# Designing a Minibinder Against the Cytochrome Subunit SorB

The surface covered here is a compact, mostly greasy patch. A short stretch of helix sits among loops rich in proline, alanine, valine and isoleucine, with a single glutamate adding negative charge at one side. It belongs to SorB, the cytochrome subunit of a bacterial sulfite dehydrogenase. The binder is a three-helix minibinder of 76 residues. Structures and outcomes alike are computed: each effect on binding described below comes from a structure prediction model, and none was measured at the bench.

Target, SorB: MYCRDFLRLLPLAFLFSTSHFVMADETSDFILGKKLFSSAIPPCGICHTLKDAGSEGAVGPILDELKPSQLRVVTALNNGIGAMPPFKGKLSPEEINAIAIYVSKASASN

Starting binder: DPARFSREELMAVFMGVVAEKVQESMEEARRGPGSERAKRRRREQQKRDIRREMERLLREASRADQAVLREFMAPL

Backbone model:
């Protein structure tokens, strides 16, 4: 067994590490987004219904029915819509993206 | 009548009412049925309760402040 056979195994270990990193990253964004859904000011759940979050707010759209894309959520959070205030400048772009990942994924599962 | 409060102050009043009525609705949900019909009825009751409280506040607000509050109430 020469070093050549050992080197062929290194690419597999690298691919496994990359896969693991991507999965942890997506989980982190989902967890952060779920936390921010309830801890943002104002909290999203006082106006929105989302089953995964246990929220039943009725002023805004039912997110389980709307099933918004990530882009649609990002746009709404940045700009606001009527009684929904903008969050640009109050939440970081990373935090806004985390909420968008959470809402789009959690609403799609229902 | 001129505005007496900022848009942000009026939004805080509105969100305070919404938060209170949502909390009351969720407390009732813990004691009641979990059917989709029951959830729909609770959401409609929530909107009626928010509207009722806001109409009470509107009677005391200036005309300019009423216009802003009615904008927030549009989804109700």
């Amino acid at each position: 067994m020469y070093c050549r056979d050992f080197l062929r195994l290194l690419p597999l270990a690298f691919l496994f590490s990359t896969s693991h990193f991507v999965m942890a990253d997506e989980t982190s964004d989902f967890i952060l987004g779920k936390k921010l859904f309830s801890s943002a000011i104002p909290p999203c759940g006082i106006c929105h219904t989302l089953k995964d979050a246990g929220s039943e707010g009725a002023v805004g759209p039912i997110l389980d029915e709307l099933k918004p894309s990530q882009l649609r959520v990002v746009t709404a959070l940045n700009n606001g819509i009527g009684a929904m205030p903008p969050f640009k400048g109050k939440l970081s772009p990373e935090e806004i993206n985390a909420i968008a990942i959470y809402v789009s994924k959690a609403s799609a599962s229902n | 009548d001129p505005a007496r409060f900022s848009r942000e102050e009026l939004m805080a009043v509105f969100m305070g009412v919404v938060a209170e009525k949502v909390q009351e609705s969720m407390e009732e949900a813990r004691r009641g049925p979990g059917s989709e019909r029951a959830k729909r009825r609770r959401r409609e009751q929530q909107k009626r309760d928010i509207r009722r409280e806001m109409e009470r506040l509107l009677r005391e607000a200036s005309r300019a402040d009423q216009a802003v509050l009615r904008e927030f109430m549009a989804p109700l």

In the starting design, helix 1 of the binder laid Met11, Met15, Val18, Ala19 and Val22 along the target's Pro42, Ile46, Cys47, Val59 and Ala83. Helix 2 covered the loop from Glu56 to Ile62: Arg42 formed a salt bridge with Glu56, the Gln46 side chain hydrogen-bonded to the backbone of Glu56 and Ala58, and Arg43 and Lys47 lay against Ala58. Near the binder's end, Phe72 touched Ala83 and Pro75 touched Val59.

Each design below changed two residues of the working design, the best one so far.

## R42Y + F72M

This design put tyrosine at position 42 on helix 2 and methionine at 72 on helix 3. Together the swaps were predicted to be harmful, so the starting design stayed in place. Arg42 had paired with the target's Glu56, while Tyr42 held no lasting contact. Met72 still touched Ala83, as Phe72 had. The contacts don't fully explain the drop, since the binder's Arg43 took over the salt bridge to Glu56 and its Leu76 gained Val59.

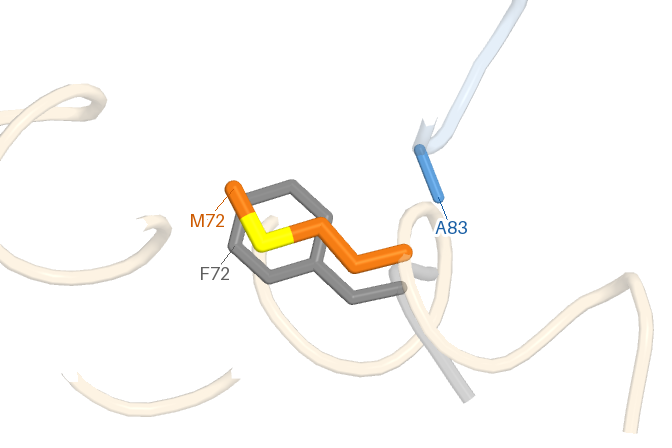
F72M near the target's Ala83, with the old side chain in gray, the new one in orange and the target's residue in blue. Each close-up shows one of several predicted models, with close polar atoms joined by dashes; the description keeps to bonds found in a majority of the models.

## Q46V + P75K

Here helix 2 received a valine at 46 and the end loop a lysine at 75. The pair was predicted to be severely harmful, and neither swap was kept. Gln46 had hydrogen-bonded to the backbone of the target's Glu56 and Ala58, and Pro75 had rested on Val59. The model no longer settled on a binding position, so there are no new contacts to compare. One likely factor is that valine's side chain cannot form hydrogen bonds.

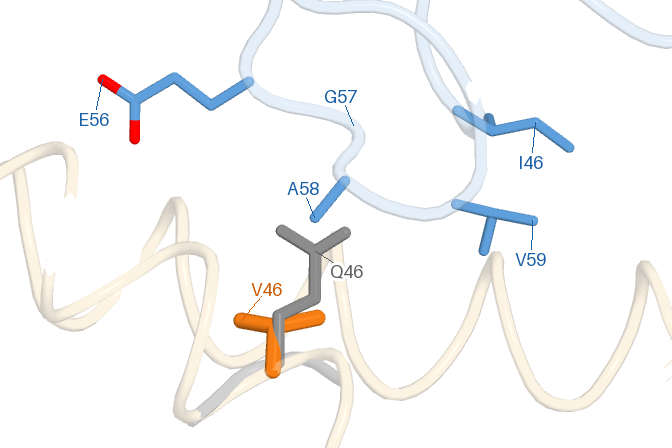
Q46V laid onto the earlier design's pose, near the target's Ile46, Glu56, Gly57, Ala58 and Val59.

## M11W + A19M

Both swaps fell on helix 1, and both added bulk. They were predicted to be harmless, about level with the working design, which remained unchanged. Met11 had touched only the target's Ala83. Trp11 reached Pro42, Ala83 and Pro85, and its side chain hydrogen-bonded to the backbone of Ala83. Met19 kept Ala19's contact with Ile46. The binder's Met15 let go of Pro42, which may have offset the gain.

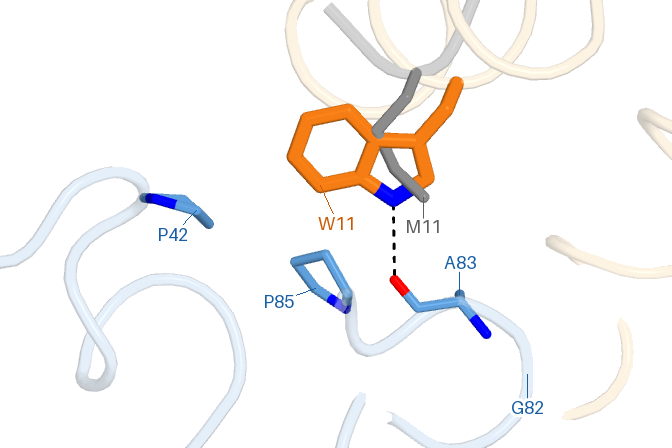
M11W near the target's Pro42, Gly82, Ala83 and Pro85.

## R43A + Q46V

Two neighbors on helix 2 became small or greasy. The design was predicted to be far more harmful than helpful, a large drop, and was set aside. Arg43 had lain along the target's Ala58 and Ile62, beside Gln46 with its hydrogen bonds. In the new model the binder sat elsewhere: Ala43 met Ser39, and Val46 only grazed Ile41. Losing a long side chain and a hydrogen-bonding one together probably loosened helix 2's hold on the loop, though the shares can't be separated.

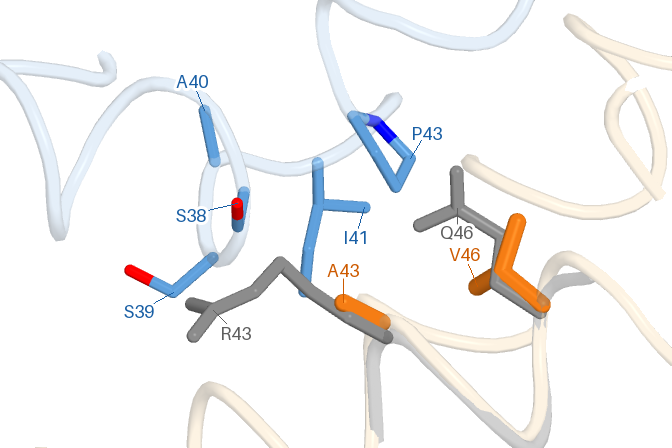
R43A and Q46V in the new pose with the old binder laid onto it, near the target's Ser38, Ser39, Ala40, Ile41 and Pro43.

## M15F + F72L

Phenylalanine replaced methionine at 15 on helix 1, and leucine replaced phenylalanine at 72 on helix 3. The pair was predicted to be helpful, and both swaps were carried forward. Met15 had touched the target's Pro42, Ile46 and Cys47; Phe15 kept the first two and exchanged Cys47 for Pro85. Leu72 still touched Ala83, while the binder's Met11 moved from Ala83 to Pro85. A broad aromatic ring plausibly suits this proline-lined spot, but the two swaps were never tested apart.

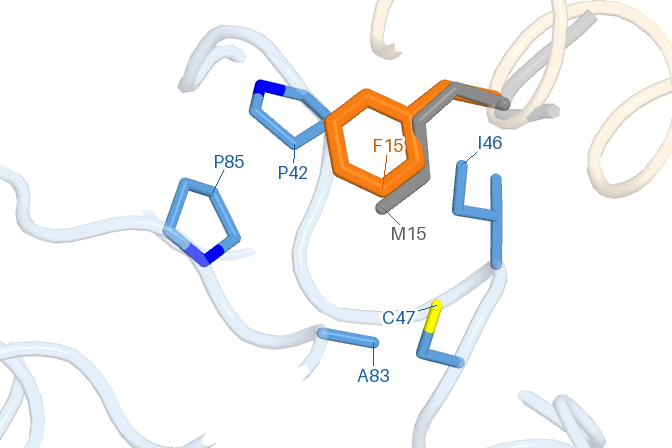
M15F near the target's Pro42, Ile46, Cys47, Ala83 and Pro85.

## F15M + P75L

Position 15 went back to methionine, and the end loop took a leucine at 75. This was predicted to be strongly harmful, so Phe15 and Pro75 stayed. Met15 held on to the target's Pro42 and Ile46 but lost Pro85, which the binder's Met11 lost too. Leu75 touched Ala83 where Pro75 had touched Val59. The missing aromatic ring may have mattered, though the change at 75 could be equally to blame.

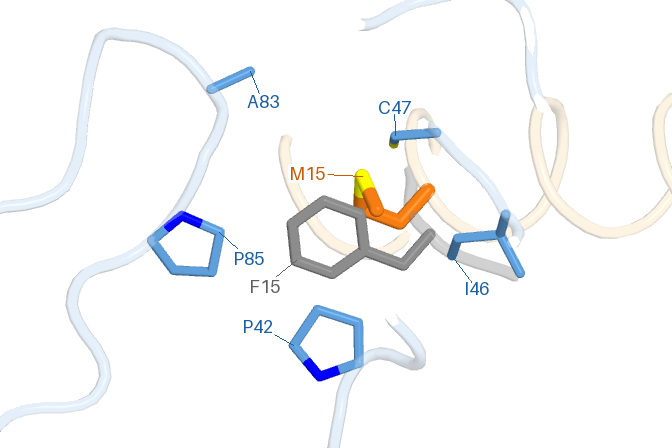
F15M near the target's Pro42, Ile46, Cys47, Ala83 and Pro85.

## M11Q + A19H

Two helix 1 positions turned polar. The model predicted the change to be harmless, and the working design was kept. Met11 had rested on the target's Pro85, which Gln11 only brushed. His19 kept Ala19's contact with Ile46. Position 11 may lie far enough toward the edge for a polar group to cost little.

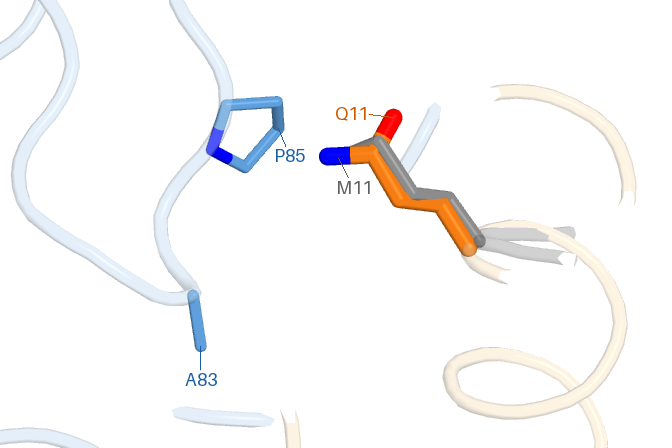
M11Q near the target's Ala83 and Pro85.

## V18S + R42Y

Serine took the place of valine at 18 on helix 1, alongside tyrosine at 42 on helix 2. The combination was predicted to be badly harmful and went no further. Val18 had sat against the target's Ile46 and Val59, whereas Arg42 by now made only slight contact with Glu56. No dependable binding position emerged for the variant. Serine is smaller and more polar than valine, so it probably filled this greasy spot less well.

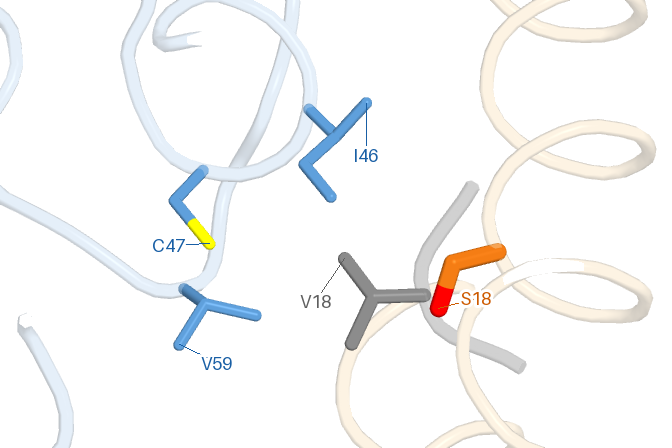
V18S laid onto the earlier design's pose, near the target's Ile46, Cys47 and Val59.

## M11R + R42S

This design placed an arginine at 11 on helix 1 and removed one at 42 on helix 2. It was predicted to be harmless, with no clear change in either direction, and the working design stood. Arg11 kept the contact with the target's Pro85, and its side chain hydrogen-bonded to the backbone of Gly82. Ser42 had no lasting contact, where Arg42 had touched Glu56 only lightly. That light touch may have been worth little, or the new bond may have made up for it.

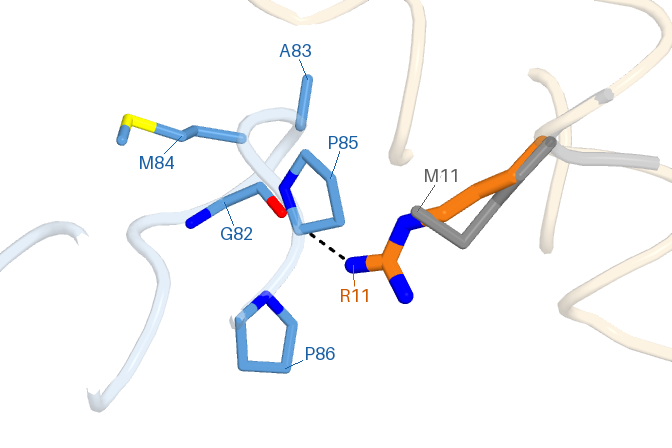
M11R near the target's Gly82, Ala83, Met84, Pro85 and Pro86.

## M11Y + R43I

Tyrosine went in at 11 on helix 1 and isoleucine at 43 on helix 2. Together they were predicted to be very harmful, and the working design kept its Met11 and Arg43. Met11 had touched the target's Pro85, and Arg43 had covered Ala58 and Ile62. The variant's placement was too uncertain to read contacts from. Isoleucine is shorter than arginine and uncharged, which may have weakened helix 2's grip, but Tyr11 can't be cleared.

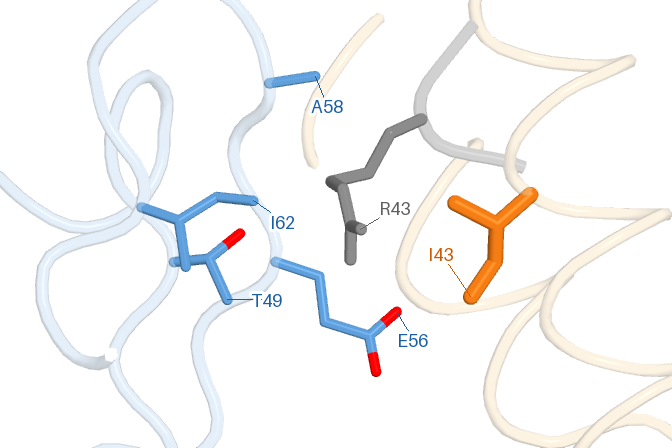
R43I laid onto the earlier design's pose, near the target's Thr49, Glu56, Ala58 and Ile62.

## V18Y + V22R

Two valines on helix 1 gave way to much larger side chains. The result was predicted to be heavily harmful, and both valines remained. Val18 had nestled against the target's Ile46 and Val59, and Val22 against Ile46. With the variant, the model lost its confidence in where the binder sits. An arginine's charge facing greasy Ile46 is one plausible cause; the bulk of Tyr18 is another.

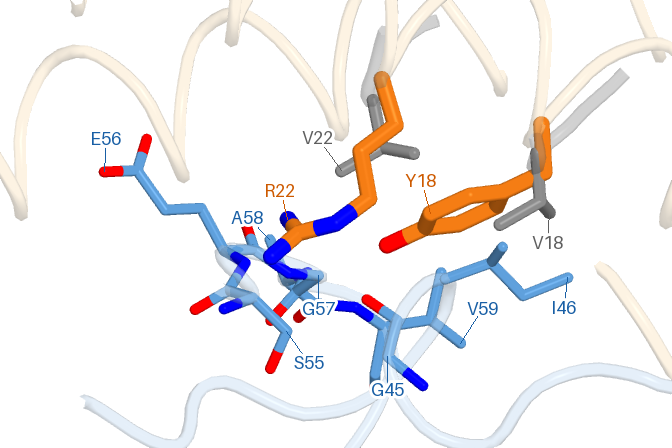
V18Y and V22R laid onto the earlier design's pose, near the target's Gly45, Ile46, Ser55, Glu56, Gly57, Ala58 and Val59.

## F15H + K47F

Histidine replaced phenylalanine at 15 on helix 1, and phenylalanine replaced lysine at 47 on helix 2. The pair was predicted to be greatly harmful and was not kept. His15 still touched the target's Pro42, Ile46 and Pro85, and its side chain gained a hydrogen bond to the backbone of Ala83. Phe47 kept Lys47's contact with Ala58. Elsewhere, the binder's Phe14 gained Ala83 and Gln46 lost Gly57. These contacts don't account for so large a fall.

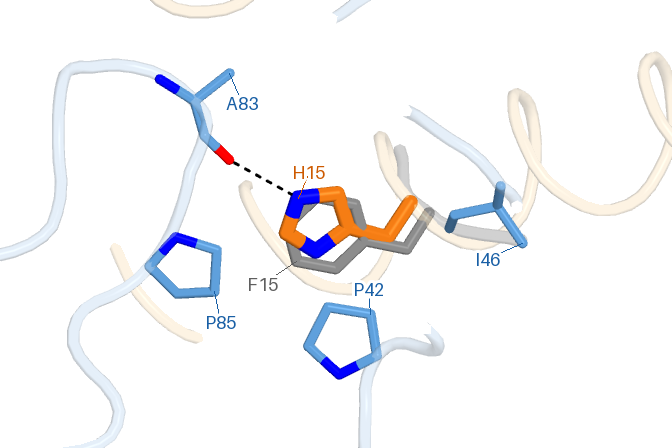
F15H near the target's Pro42, Ile46, Ala83 and Pro85.

## F15K + R42Q

A lysine entered helix 1 at 15, and a glutamine replaced arginine at 42 on helix 2. This was predicted to be profoundly harmful, leaving the working design as it was. Phe15 had covered the target's Pro42, Ile46 and Pro85, while Arg42 had made only a light touch on Glu56. The variant had no reliable binding position. A charged lysine is probably a poor match for that greasy cluster.

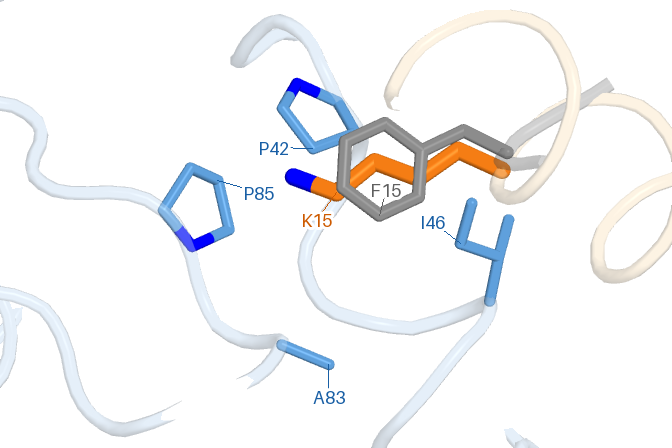
F15K laid onto the earlier design's pose, near the target's Pro42, Ile46, Ala83 and Pro85.

## F15M + Q46N

Methionine returned at 15, this time with asparagine at 46 on helix 2. The design was predicted to be markedly harmful, and Phe15 and Gln46 stayed. Met15 touched the target's Pro42, Cys47 and Pro85 but lost Ile46. Asn46 only skimmed Ala58, without Gln46's hydrogen bonds, perhaps because its side chain is shorter. New contacts appeared elsewhere, including a hydrogen bond from the binder's Arg7 side chain to the backbone of Gly82, yet they didn't rescue the design.

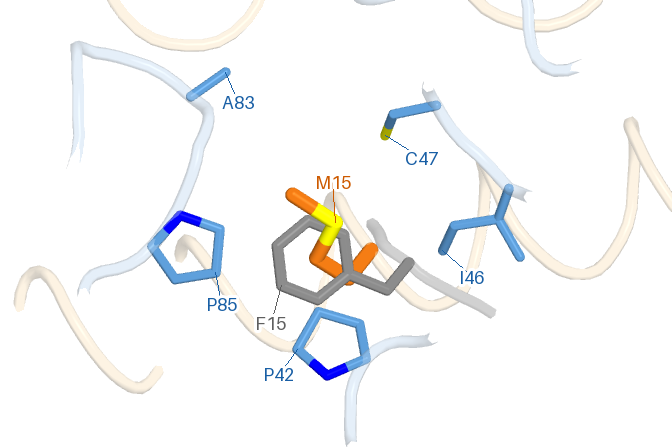
F15M near the target's Pro42, Ile46, Cys47, Ala83 and Pro85.

## E8L + V22Y

Both swaps were on helix 1, with leucine at 8 and tyrosine at 22. They were predicted to be helpful, and both joined the working design. Val22 had touched only the target's Ile46. Tyr22 kept that contact, added Gly45, Glu56 and Gly57, and its side chain hydrogen-bonded to the backbone of Glu56. Position 8 had no lasting target contact before or after. Tyrosine's size and its hydroxyl group likely contributed, though a benefit from Leu8 can't be excluded.

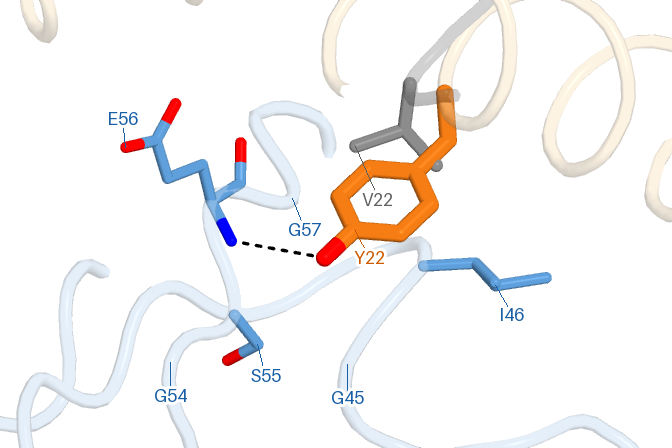
V22Y near the target's Gly45, Ile46, Gly54, Ser55, Glu56 and Gly57.

## M26Y + P75L

Tyrosine replaced methionine at 26 on helix 1, and leucine replaced proline at 75 in the end loop. The pair was predicted to be extremely harmful, so neither was adopted. Met26 had rested against the target's Glu56, and Pro75 against Val59 and Ala83. The model gave no trustworthy position for the variant, so the contacts can't show which swap did the damage.

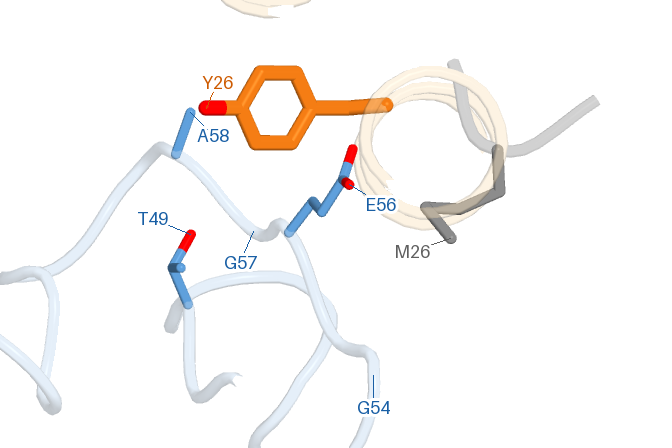
M26Y laid onto the earlier design's pose, near the target's Thr49, Gly54, Glu56, Gly57 and Ala58.

## The final design

The overall best design carries E8L, M15F, V22Y and F72L, and it is predicted to be far better than the start.

Final binder: DPARFSRLELMAVFFGVVAEKYQESMEEARRGPGSERAKRRRREQQKRDIRREMERLLREASRADQAVLRELMAPL

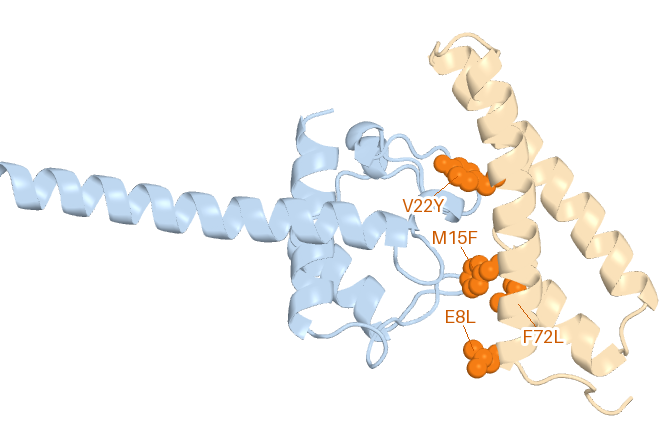
The whole final complex, with the target in pale blue, the binder in pale orange and the side chains that differ from the start as orange spheres.

## What this target wants from a binder

The predictions favor a greasy helix 1 with an aromatic residue at 15, set against the target's Pro42 and Pro85. Going back to methionine there, or on to histidine or lysine, always came with a large predicted loss, though always beside a second swap. Position 18 seems to want a compact, greasy valine facing Ile46 and Val59; serine and tyrosine both appeared in designs that fared much worse. At 22, tyrosine is favored for its reach to Gly45, Glu56 and Gly57, while arginine appeared only in a failing pair.

On helix 2, the safest course is to keep glutamine at 46, whose side chain bonds to the backbone of Glu56 and Ala58, and a long arginine at 43 over Ala58 and Ile62. Position 42 looks less strict: serine was tolerated alongside M11R, though tyrosine and glutamine appeared only in losing pairs. Positions 11 and 19 allow more freedom. Tryptophan, glutamine and arginine were all tolerated at 11, as were methionine and histidine at 19.

Proline at 75 is best left alone, since lysine and leucine there came only with large predicted losses. In general, avoid placing charge against the greasy patch around Ile46, and avoid trading away the hydrogen bonds to the Glu56 loop. Because the swaps were made in pairs, testing them singly would be the natural way to firm up these lessons.